User: The target is peroxynitrite isomerase from Actinomycetes, with this sequence: MGADATGDTAARGDRAAHGDTASGGATGGTAGNIATVDLHPSLLPLAFLVGTWRGEGVGGYEGMESFHYGQEITFAADGRPALGYVSHTWWADEPRDGREPGSPMATETGFWRVQPPATEPGPDGKVNGSPVVEVMLAHPFGIAEIYVGTVTGTRIDLDSNVLIRTATAREVTRSVRLYGLIEGGDLAYAIDMEAGGKPLQSHLSARLHRSPS
The starting binder is an antibody Fv: VH: EVQLQESGPSLVKPSQTLSLTCSVTGDSVTSHIWSWIRKFPGNKLEYMGYISFSGRTAYHPSLKSRISITRDTSKNQYYLQLNSVTTEDTATYYCARFDSEYWGQGTSVTVSS VL: DIVLTQSPATLSVTPGDSVSLSCRASQSILLRLHWYQQKSHESPRLLIKYASQSVSGIPSRFSGSGSGTDFTLSINSVETEDFGMYFCQQPLFLSPTFGGGTKLEIK

Predicted structure:
Amino acid sequence: MGADATGDTAARGDRAAHGDTASGGATGGTAGNIATVDLHPSLLPLAFLVGTWRGEGVGGYEGMESFHYGQEITFAADGRPALGYVSHTWWADEPRDGREPGSPMATETGFWRVQPPATEPGPDGKVNGSPVVEVMLAHPFGIAEIYVGTVTGTRIDLDSNVLIRTATAREVTRSVRLYGLIEGGDLAYAIDMEAGGKPLQSHLSARLHRSPS
Amino acid sequence: EVQLQESGPSLVKPSQTLSLTCSVTGDSVTSHIWSWIRKFPGNKLEYMGYISFSGRTAYHPSLKSRISITRDTSKNQYYLQLNSVTTEDTATYYCARFDSEYWGQGTSVTVSS
Amino acid sequence: DIVLTQSPATLSVTPGDSVSLSCRASQSILLRLHWYQQKSHESPRLLIKYASQSVSGIPSRFSGSGSGTDFTLSINSVETEDFGMYFCQQPLFLSPTFGGGTKLEIK
């Protein structure tokens, strides 16, 4: 993300790409049991993600200086069997050439869903293990990704299953993600990335508070 | 060149508050994440907590009720305050940048009556 | 909490030997593991970052490997200045933690 998105000022235009275009507003006439109306039953293993998260992260990659960023992530439930997902990041470092604090860094958007219960071994080789999570993401810099992984309690482990890029996009060949709640309820993640002919390496880490609406 | 230097008392009485300062040069306390780490007798290291570039903190759960990490951006310093110390808090205290490339020299603190 | 378990607790070797030190995480930490050396009366010294990445000024005889839960620090042809404590550390915001350490000592 960071190395892919550094210097891409076009990412500013993608803020509207988060799930705000989803149909079906959150307001149903079902006071009292709103959570069950707003969240498809298949998404219960991901219920802890729903809402807006805001915080900060650090990034780097071989051959580039480490950097700091701010982030906002929204997971939106609208009753469909997938969470809408939007992430916006912005630079948080001291000013550098082409980077001002608060200016856009990157955007990614897509959907998170849970497979029906598996009867086949999952990525860890187990049957009847943790629910299988699928994540489908698009990036304005010309990459689309499908991750497959598992959720266990409030921990999600993802590995890229398919990566596709436009002819001019940077080559990214693998991405591995870890998300989890920490004590106190913050969301943290770590992302490792294989890109540019280099082996899988640490790329991004962040800690996010749940943001009041 | 980034440099970190701890300062503070070497002896603190039980039930008092331990206060340490980390002076940072060659870098800004608002541009990185900054840590406090301690080493106990017996060569065990404990990660005590950090303060991020936005001022948000995180603390080791066992210390959360009595630890505070703060900073002063005008002095380019960040601080450790550990309340209600006991002899079990006797340790060498280090400040370090979160990426671990820069450490202070460490300051030995003994908690004794 | 992510627990890091280092083994062995003590490793006795002769200078010139090649050795491997183990760090095991209770849950996957991806590649997010750092290795440190600490000699008596010194600050910890970062040897390897992110499981296998070299650190400027560190001799090439130090190398790291592993991912997920199992990590190894290798020292090829131990030199007399290498004796001391070795720690692993995971820097995840989830709960940064240190391993219990391995003492490398002369046989």
């Amino acid at each position: 993300m960071g190395a892919d998105a550094t210097g891409d000022t076009a990412a500013r235009g993608d803020r509207a790409a988060h799930g705000d275009t989803a149909s079906g507003g959150a307001t149903g006439g079902t006071a009292g049991n709103i959570a069950t109306v707003d969240l498809h039953p298949s998404l219960l293993p991901l219920a802890f993600l729903v809402g807006t998260w805001r915080g900060e992260g650090v990034g780097g990659y071989e051959g580039m200086e480490s950097f700091h960023y701010g982030q906002e992530i929204t997971f939106a439930a609208d009753g469909r069997p997938a969470l809408g997902y939007v992430s916006h990041t912005w630079w948080a470092d001291e000013p550098r050439d082409g980077r001002e604090p608060g200016s856009p860094m990157a955007t990614e958007t897509g959907f998170w869903r849970v497979q029906p219960p598996a009867t086949e071994p999952g990525p860890d080789g187990k049957v009847n293990g943790s629910p299988v999570v699928e994540v489908m993401l698009a990036h304005p810099f010309g990459i689309a990704e499908i991750y497959v992984g598992t959720v266990t309690g409030t921990r999600i482990d993802l590995d890229s299953n398919v990566l596709i890029r436009t002819a001019t996009a940077r080559e990214v060949t693998r991405s591995v993600r870890l998300y989890g709640l920490i004590e106190g309820g913050d969301l943290a993640y770590a992302i490792d990335m294989e890109a540019g002919g280099k082996p899988l390496q640490s790329h991004l880490s962040a800690r996010l508070h749940r943001s009041p609406s | 060149e980034v440099q970190l230097q701890e300062s503070g008392p070497s002896l603190v009485k039980p039930s008092q508050t331990l206060s340490l300062t980390c002076s940072v040069t060659g870098d800004s306390v608002t541009s990185h994440i900054w840590s406090w780490i301690r080493k106990f007798p017996g060569n065990k290291l404990e990660y005590m907590g950090y303060i991020s570039f936005s001022g948000r903190t995180a603390y080791h759960p066992s210390l959360k009720s009595r630890i505070s990490i703060t900073r002063d951006t005008s002095k380019n310093q960040y601080y450790l305050q550990l309340n209600s110390v006991t002899t079990e808090d006797t340790a060498t205290y280090y400040c370090a940048r979160f990426d671990s490339e820069y450490w202070g020299q460490g300051t030995s603190v003994t908690v004794s009556s | 909490d992510i627990v890091l378990t280092q083994s062995p607790a003590t490793l006795s070797v002769t200078p010139g030997d090649s050795v491997s030190l183990s760090c095991r995480a209770s849950q996957s930490i991806l590649l997010r593991l750092h290795w440190y050396q600490q000699k008596s009366h010194e600050s910890p010294r970062l040897l390897i970052k992110y499981a296998s990445q070299s650190v400027s000024g560190i001799p090439s005889r130090f190398s790291g490997s592993g991912s997920g839960t199992d990590f190894t620090l290798s020292i090829n042809s131990v030199e007399t200045e290498d004796f001391g404590m070795y720690f692993c550390q995971q820097p995840l915001f989830l709960s940064p933690t240190f391993g219990g350490g391995t003492k490398l000592e002369i046989k």
Where does it sit?

Expert: It lies across a set of the target's strands. The heavy chain meets target Glu56, His68 and His209. The light chain covers a largely nonpolar patch around Leu178, Ile182 and Ala190, along with polar Asp192 and Ser202. Numbering is sequential along each chain, with no antibody scheme applied. All structures here are predictions, and every verdict on binding is computed from them rather than measured.

User: What does heavy-chain Arg56Tyr, in CDR-H2, do?

Expert: It is predicted to be tolerated, with no real gain. Arginine forms a salt bridge with target Asp186 and contacts His209, but sits near the like-charged Arg207. Tyrosine keeps only a hydrogen bond to Asp186, and two backbone hydrogen bonds disappear elsewhere. Relief from repulsion may offset these losses. The starting design stays.

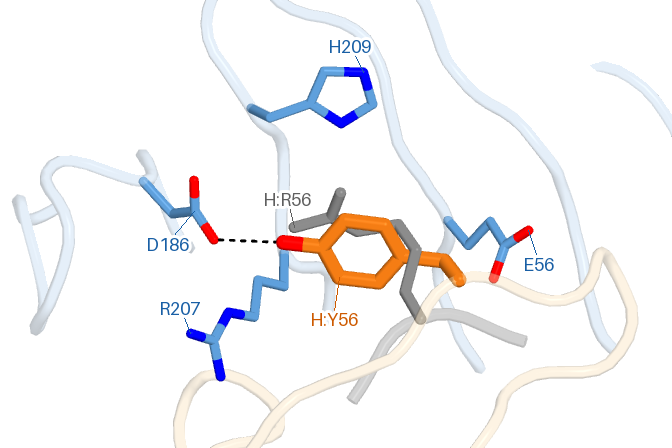
Heavy-chain Arg56Tyr near Asp186, Arg207 and His209, with the old side chain gray, the new one orange and target residues blue. In every panel, a dashed line is a polar contact in that particular model; the description keeps to bonds found in a majority of the models.

User: What about heavy-chain Ser52Lys together with light-chain Leu30Asn/Tyr50Leu?

Expert: Predicted affinity falls sharply, and the edits are dropped. Beforehand, heavy-chain Ser52 hydrogen-bonds to target Glu56, light-chain Leu30 rests on Leu178, Ala190 and Asp192, and light-chain Tyr50 lies against Ser202. Afterwards the antibody cannot be placed reliably, so there are no new contacts to compare, and no single edit can be blamed.

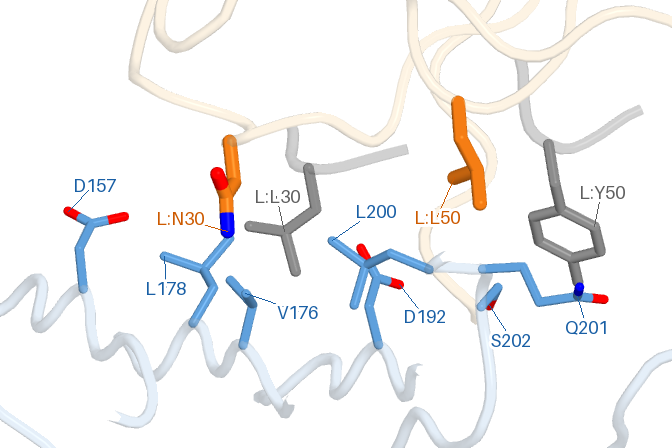
Light-chain Leu30Asn/Tyr50Leu near target Leu178, Asp192 and Ser202.

User: And heavy-chain Ser31Tyr, in CDR-H1?

Expert: This is predicted to be advantageous and becomes the best design so far. Serine's backbone hydrogen bond to target His68 gives way to tyrosine packing against loop residues Asp93 and Glu94, probably thanks to its longer reach. Elsewhere, two backbone hydrogen bonds go, but light-chain Arg32 gains a hydrogen bond to Ser202 and light-chain Phe93 reaches Leu178 and Gly180, so the benefit may be distributed.

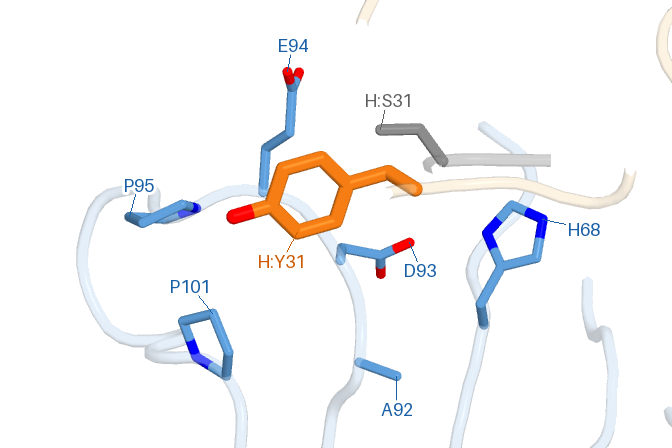
Heavy-chain Ser31Tyr beside target His68, Asp93 and Glu94.

User: With that in place, how does light-chain Phe93Ile, in CDR-L3, fare?

Expert: Predicted affinity falls, so phenylalanine stays. Its ring spreads over target Leu178, Tyr179, Gly180, Ile182, Ala188 and Tyr189, whereas isoleucine only grazes the patch. Neighboring contacts with Leu178 and Arg207 also go. Glycine and alanine leave room on a strand's surface, which a broad ring likely fills better than a smaller, branched side chain.

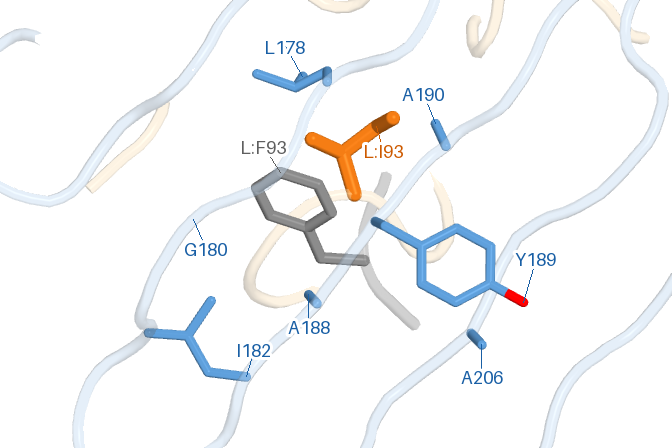
Light-chain Phe93Ile over target Leu178, Gly180, Ile182 and Ala188.

User: What if heavy-chain position 31 changes again, with Tyr31Met?

Expert: The edit is predicted to be tolerated, without displacing tyrosine. Methionine still lies against target Asp93, though no longer Glu94. This suggests that reaching the loop matters more than having an aromatic ring or a hydroxyl.

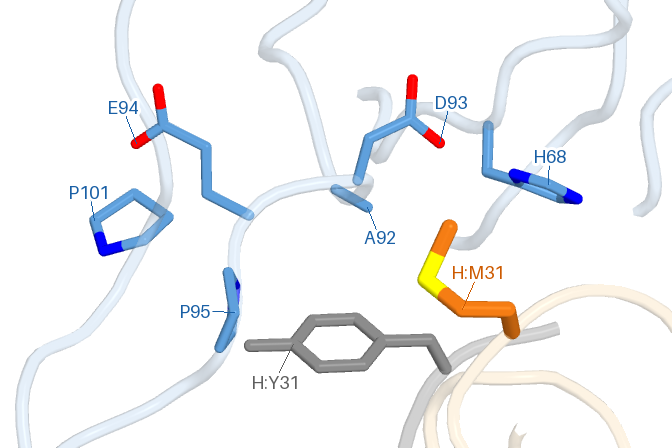
Heavy-chain Tyr31Met beside target Asp93 and Glu94.

User: What happens with light-chain Arg32Asp, in CDR-L1?

Expert: It is predicted to be severely damaging, and arginine is retained. Arg32 makes a salt bridge with target Asp192, hydrogen-bonds to Ser202, Ser205 and the backbone of Ile191 and Leu204, and packs against Ala190. With aspartate, no trustworthy placement emerges. A short acid presumably cannot span this network or donate its hydrogen bonds, and it would bring negative charge toward Asp192.

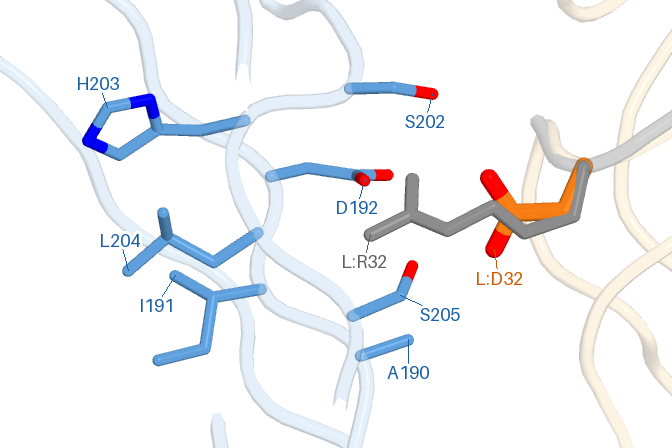
Light-chain Arg32Asp, with the variant laid onto the earlier design's pose, among target Asp192, Ser202 and Ser205.

User: How about light-chain Ser95Tyr, in CDR-L3?

Expert: Predicted affinity holds about level, and the edit is not kept. Serine hydrogen-bonds to target Arg207, while the longer tyrosine bonds to Glu183 instead. Light-chain Asp1 also ends up near that like-charged glutamate. Trading one polar partner for another appears to bring no net benefit.

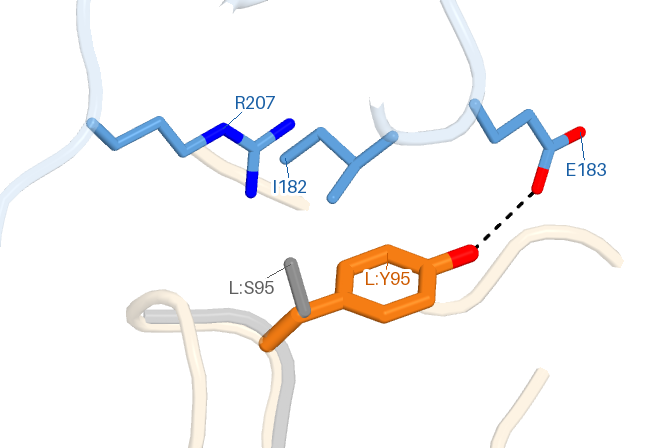
Light-chain Ser95Tyr near target Glu183 and Arg207.

User: What comes of heavy-chain His32Asp, in CDR-H1?

Expert: Predicted affinity rises, and Asp32 joins Tyr31 in the best design so far. The binder's histidine simply leans on target His68, whereas aspartate hydrogen-bonds to it. A carboxylate is a good acceptor for an imidazole NH, and since no other contact changes, that bond is the likely reason.

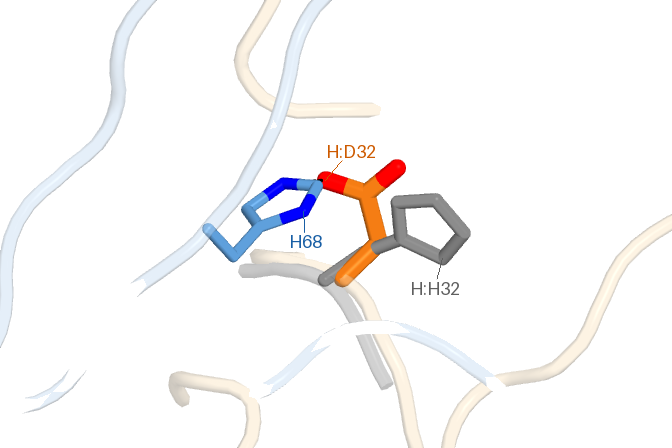
Heavy-chain His32Asp next to target His68.

User: And light-chain Leu94Pro, in CDR-L3?

Expert: This is predicted to be highly damaging and is set aside. By now, leucine packs against target Ala206 and Arg207 and makes a backbone hydrogen bond to Arg207. Proline merely brushes Glu183 and Arg207, and its light-chain neighbors lose contacts too: Leu92 with Leu178, and Ser95 with Arg207. Proline has no backbone NH and restricts the loop's shape, either of which could unseat it.

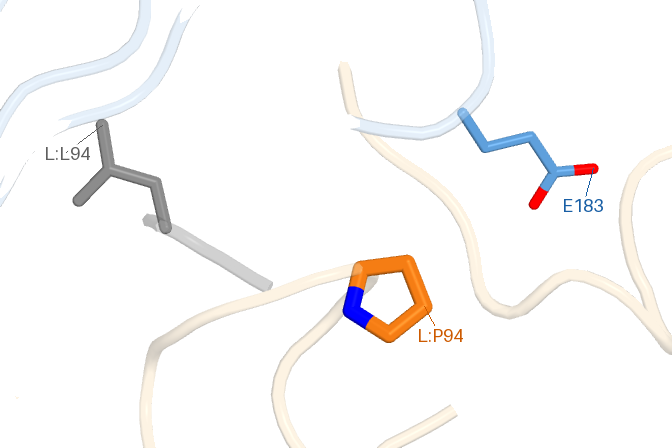
Light-chain Leu94Pro near target Glu183, with the old binder laid onto the new pose.

User: What about heavy-chain Arg56Asp/Glu101Lys combined with light-chain Pro91Leu?

Expert: The combination is predicted to be advantageous, and all three edits are carried forward. In CDR-H2, Asp56 keeps arginine's hydrogen bond to target His209, but loses the packing and sits near the like-charged Glu56. Heavy-chain 101 in CDR-H3 and light-chain 91 in CDR-L3 make no lasting target contact before or after.

Elsewhere, heavy-chain Ile33 gains packing on His68 and light-chain Leu31 on Asp192, while a backbone hydrogen bond to Arg155 goes and heavy-chain Asp27 nears the like-charged Glu94. These mixed changes don't clearly explain the gain, and no one edit can take the credit.

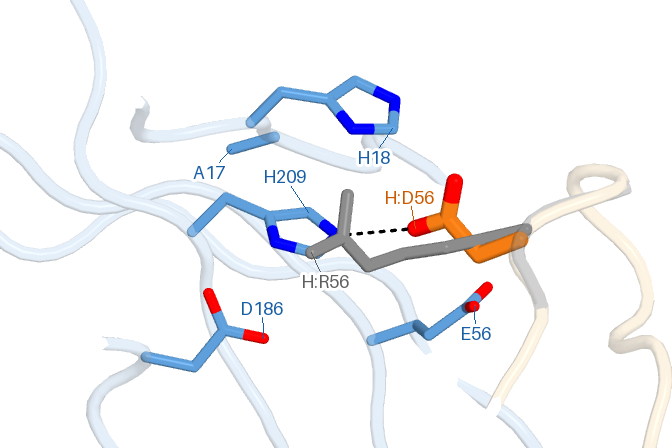
Heavy-chain Arg56Asp near target Glu56, Asp186 and His209.

User: On that background, what does light-chain Tyr50Gln, in CDR-L2, do?

Expert: It leaves predicted affinity essentially unchanged, so tyrosine remains. Glutamine preserves the packing against target Ser202 and adds a hydrogen bond to it, while light-chain Leu31 loses its contact with Asp192. The new bond may do little more than replace one to water.

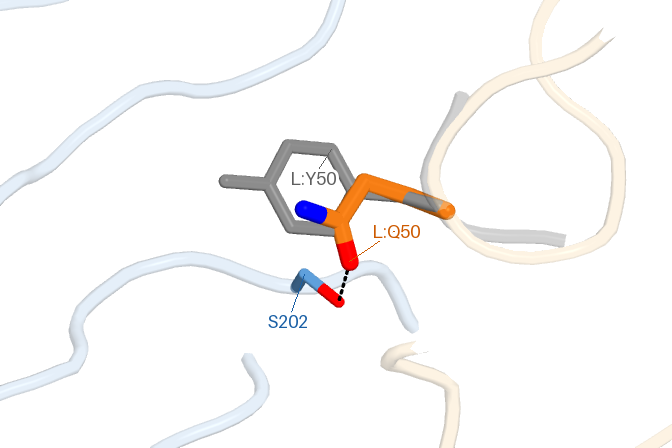
Light-chain Tyr50Gln beside target Ser202.

User: And heavy-chain Ser52Lys by itself, in CDR-H2?

Expert: Alone it is predicted to be tolerated, though it is not adopted. Serine's hydrogen bond to target Glu56 becomes a salt bridge with added packing, but lysine also approaches the positive Arg207, so attraction and repulsion may cancel. This casts suspicion on the light-chain edits that accompanied it earlier, although the background has changed since then.

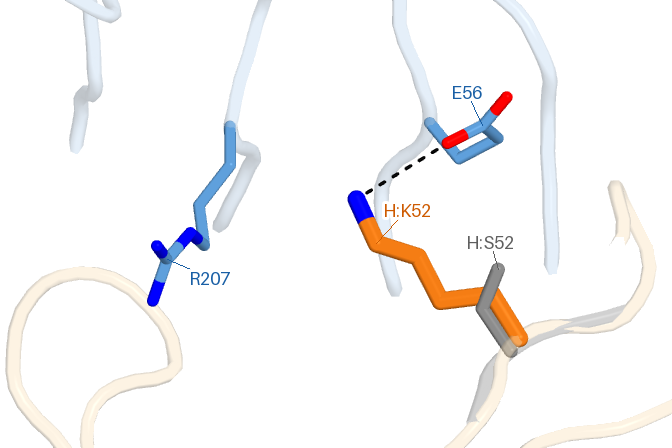
Heavy-chain Ser52Lys near target Glu56 and Arg207.

User: What is the effect of light-chain Arg32Gly?

Expert: Predicted affinity falls steeply, and arginine stays. The salt bridge to target Asp192 and the surrounding hydrogen bonds vanish, glycine holds no stable contact, and the antibody adopts a different pose. Glycine brings no repelling charge, so this result and the aspartate one together suggest that arginine's own interactions anchor the interface.

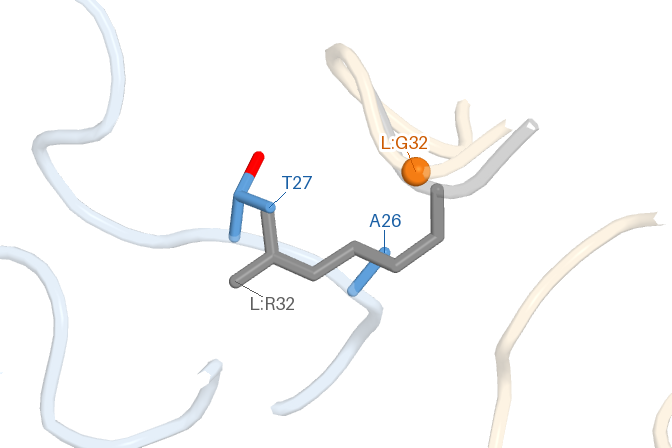
Light-chain Arg32Gly, with the old binder laid onto the new pose, near target Ala26 and Thr27.

User: How does heavy-chain Ser54Asn, in CDR-H2, compare?

Expert: It is predicted to be tolerated, and the best design so far stands. Serine and asparagine both hydrogen-bond to target Glu56, so either small polar donor seems adequate.

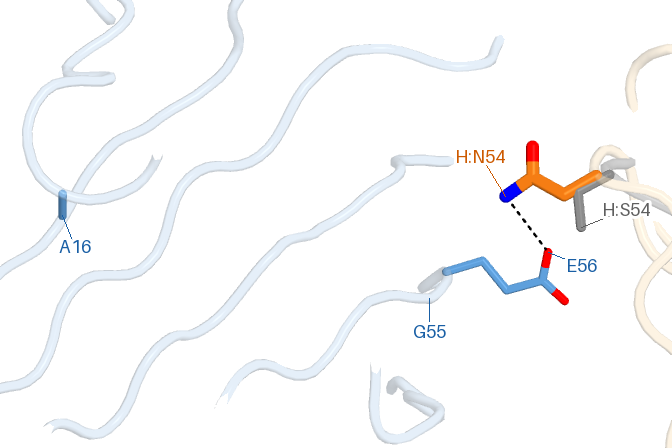
Heavy-chain Ser54Asn beside target Gly55 and Glu56.

User: What about light-chain Gln27Met, in CDR-L1?

Expert: There is little movement in predicted affinity, and glutamine is kept. Its hydrogen bond to target Arg155 is replaced by a glancing contact from methionine. That bond probably contributes little, as is common for polar contacts exposed to water.

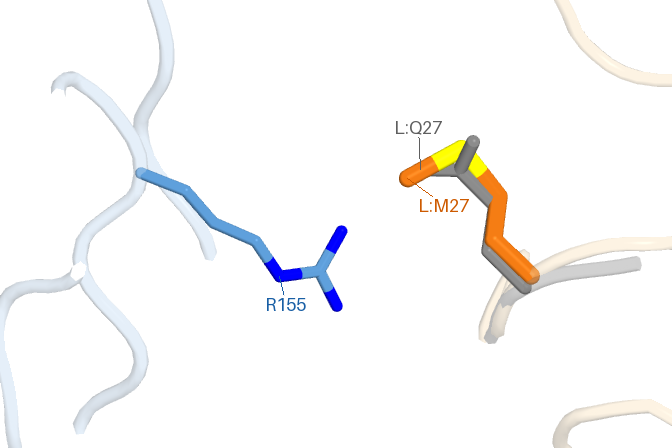
Light-chain Gln27Met near target Arg155.

User: And light-chain Tyr50Trp?

Expert: Tryptophan is predicted to be tolerated but brings no improvement, so it is left out. It lies against target Ser202 as tyrosine does, and the larger ring finds no further partner. With glutamine also accepted, this position appears permissive.

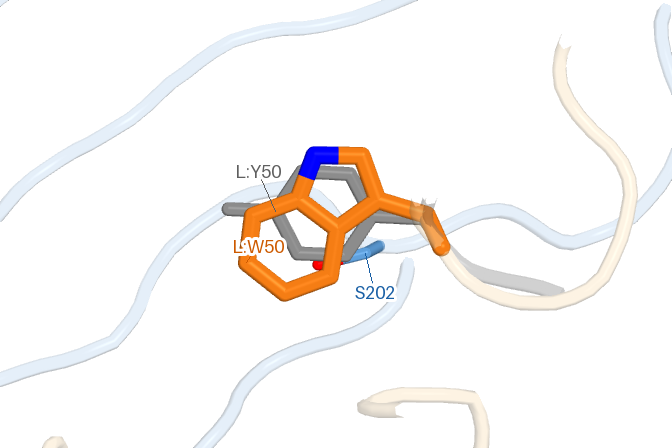
Light-chain Tyr50Trp beside target Ser202.

User: Which design comes out best overall?

Expert: The one carrying heavy-chain Ser31Tyr/His32Asp/Arg56Asp/Glu101Lys and light-chain Pro91Leu. Its predicted binding is far better than that of the starting design, and its interface is modelled with confidence. Its sequence is: VH: EVQLQESGPSLVKPSQTLSLTCSVTGDSVTYDIWSWIRKFPGNKLEYMGYISFSGDTAYHPSLKSRISITRDTSKNQYYLQLNSVTTEDTATYYCARFDSKYWGQGTSVTVSS VL: DIVLTQSPATLSVTPGDSVSLSCRASQSILLRLHWYQQKSHESPRLLIKYASQSVSGIPSRFSGSGSGTDFTLSINSVETEDFGMYFCQQLLFLSPTFGGGTKLEIK

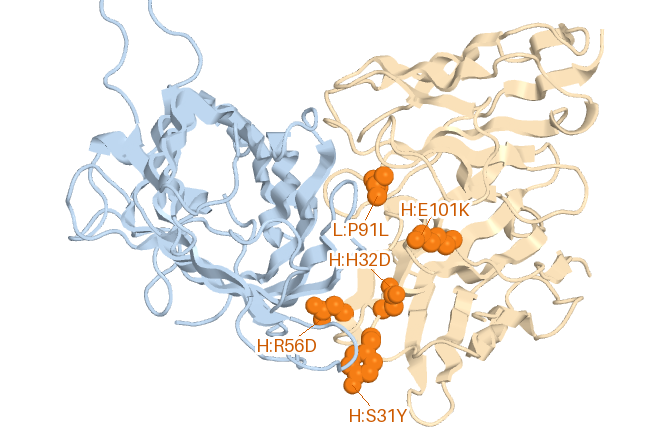
The whole final complex, with the target pale blue, the binder pale orange and side chains that differ from the start as orange spheres.

User: What does this target want from a binder?

Expert: The predictions favor keeping the light-chain core: arginine at 32 to engage target Asp192 and the nearby serines and backbone, a broad aromatic ring at 93 over Leu178, Gly180 and Ala188, and leucine at 94 with its backbone bonded to Arg207. Keeping light-chain Leu30 is prudent, though it is never changed alone.

On the heavy chain, they favor a long side chain at 31, tyrosine or methionine, to reach the target's Asp93 loop, aspartate at 32 to hydrogen-bond to His68, and polar donors at 52 and 54 facing Glu56. Heavy-chain 56 and light-chain 27, 50 and 95 allow some variety, and an extra hydrogen bond or salt bridge does not by itself guarantee a predicted gain.

What the predictions disfavor is removing or reversing the charged side chain at light-chain 32, shrinking the ring at light-chain 93 to isoleucine, and putting proline at light-chain 94.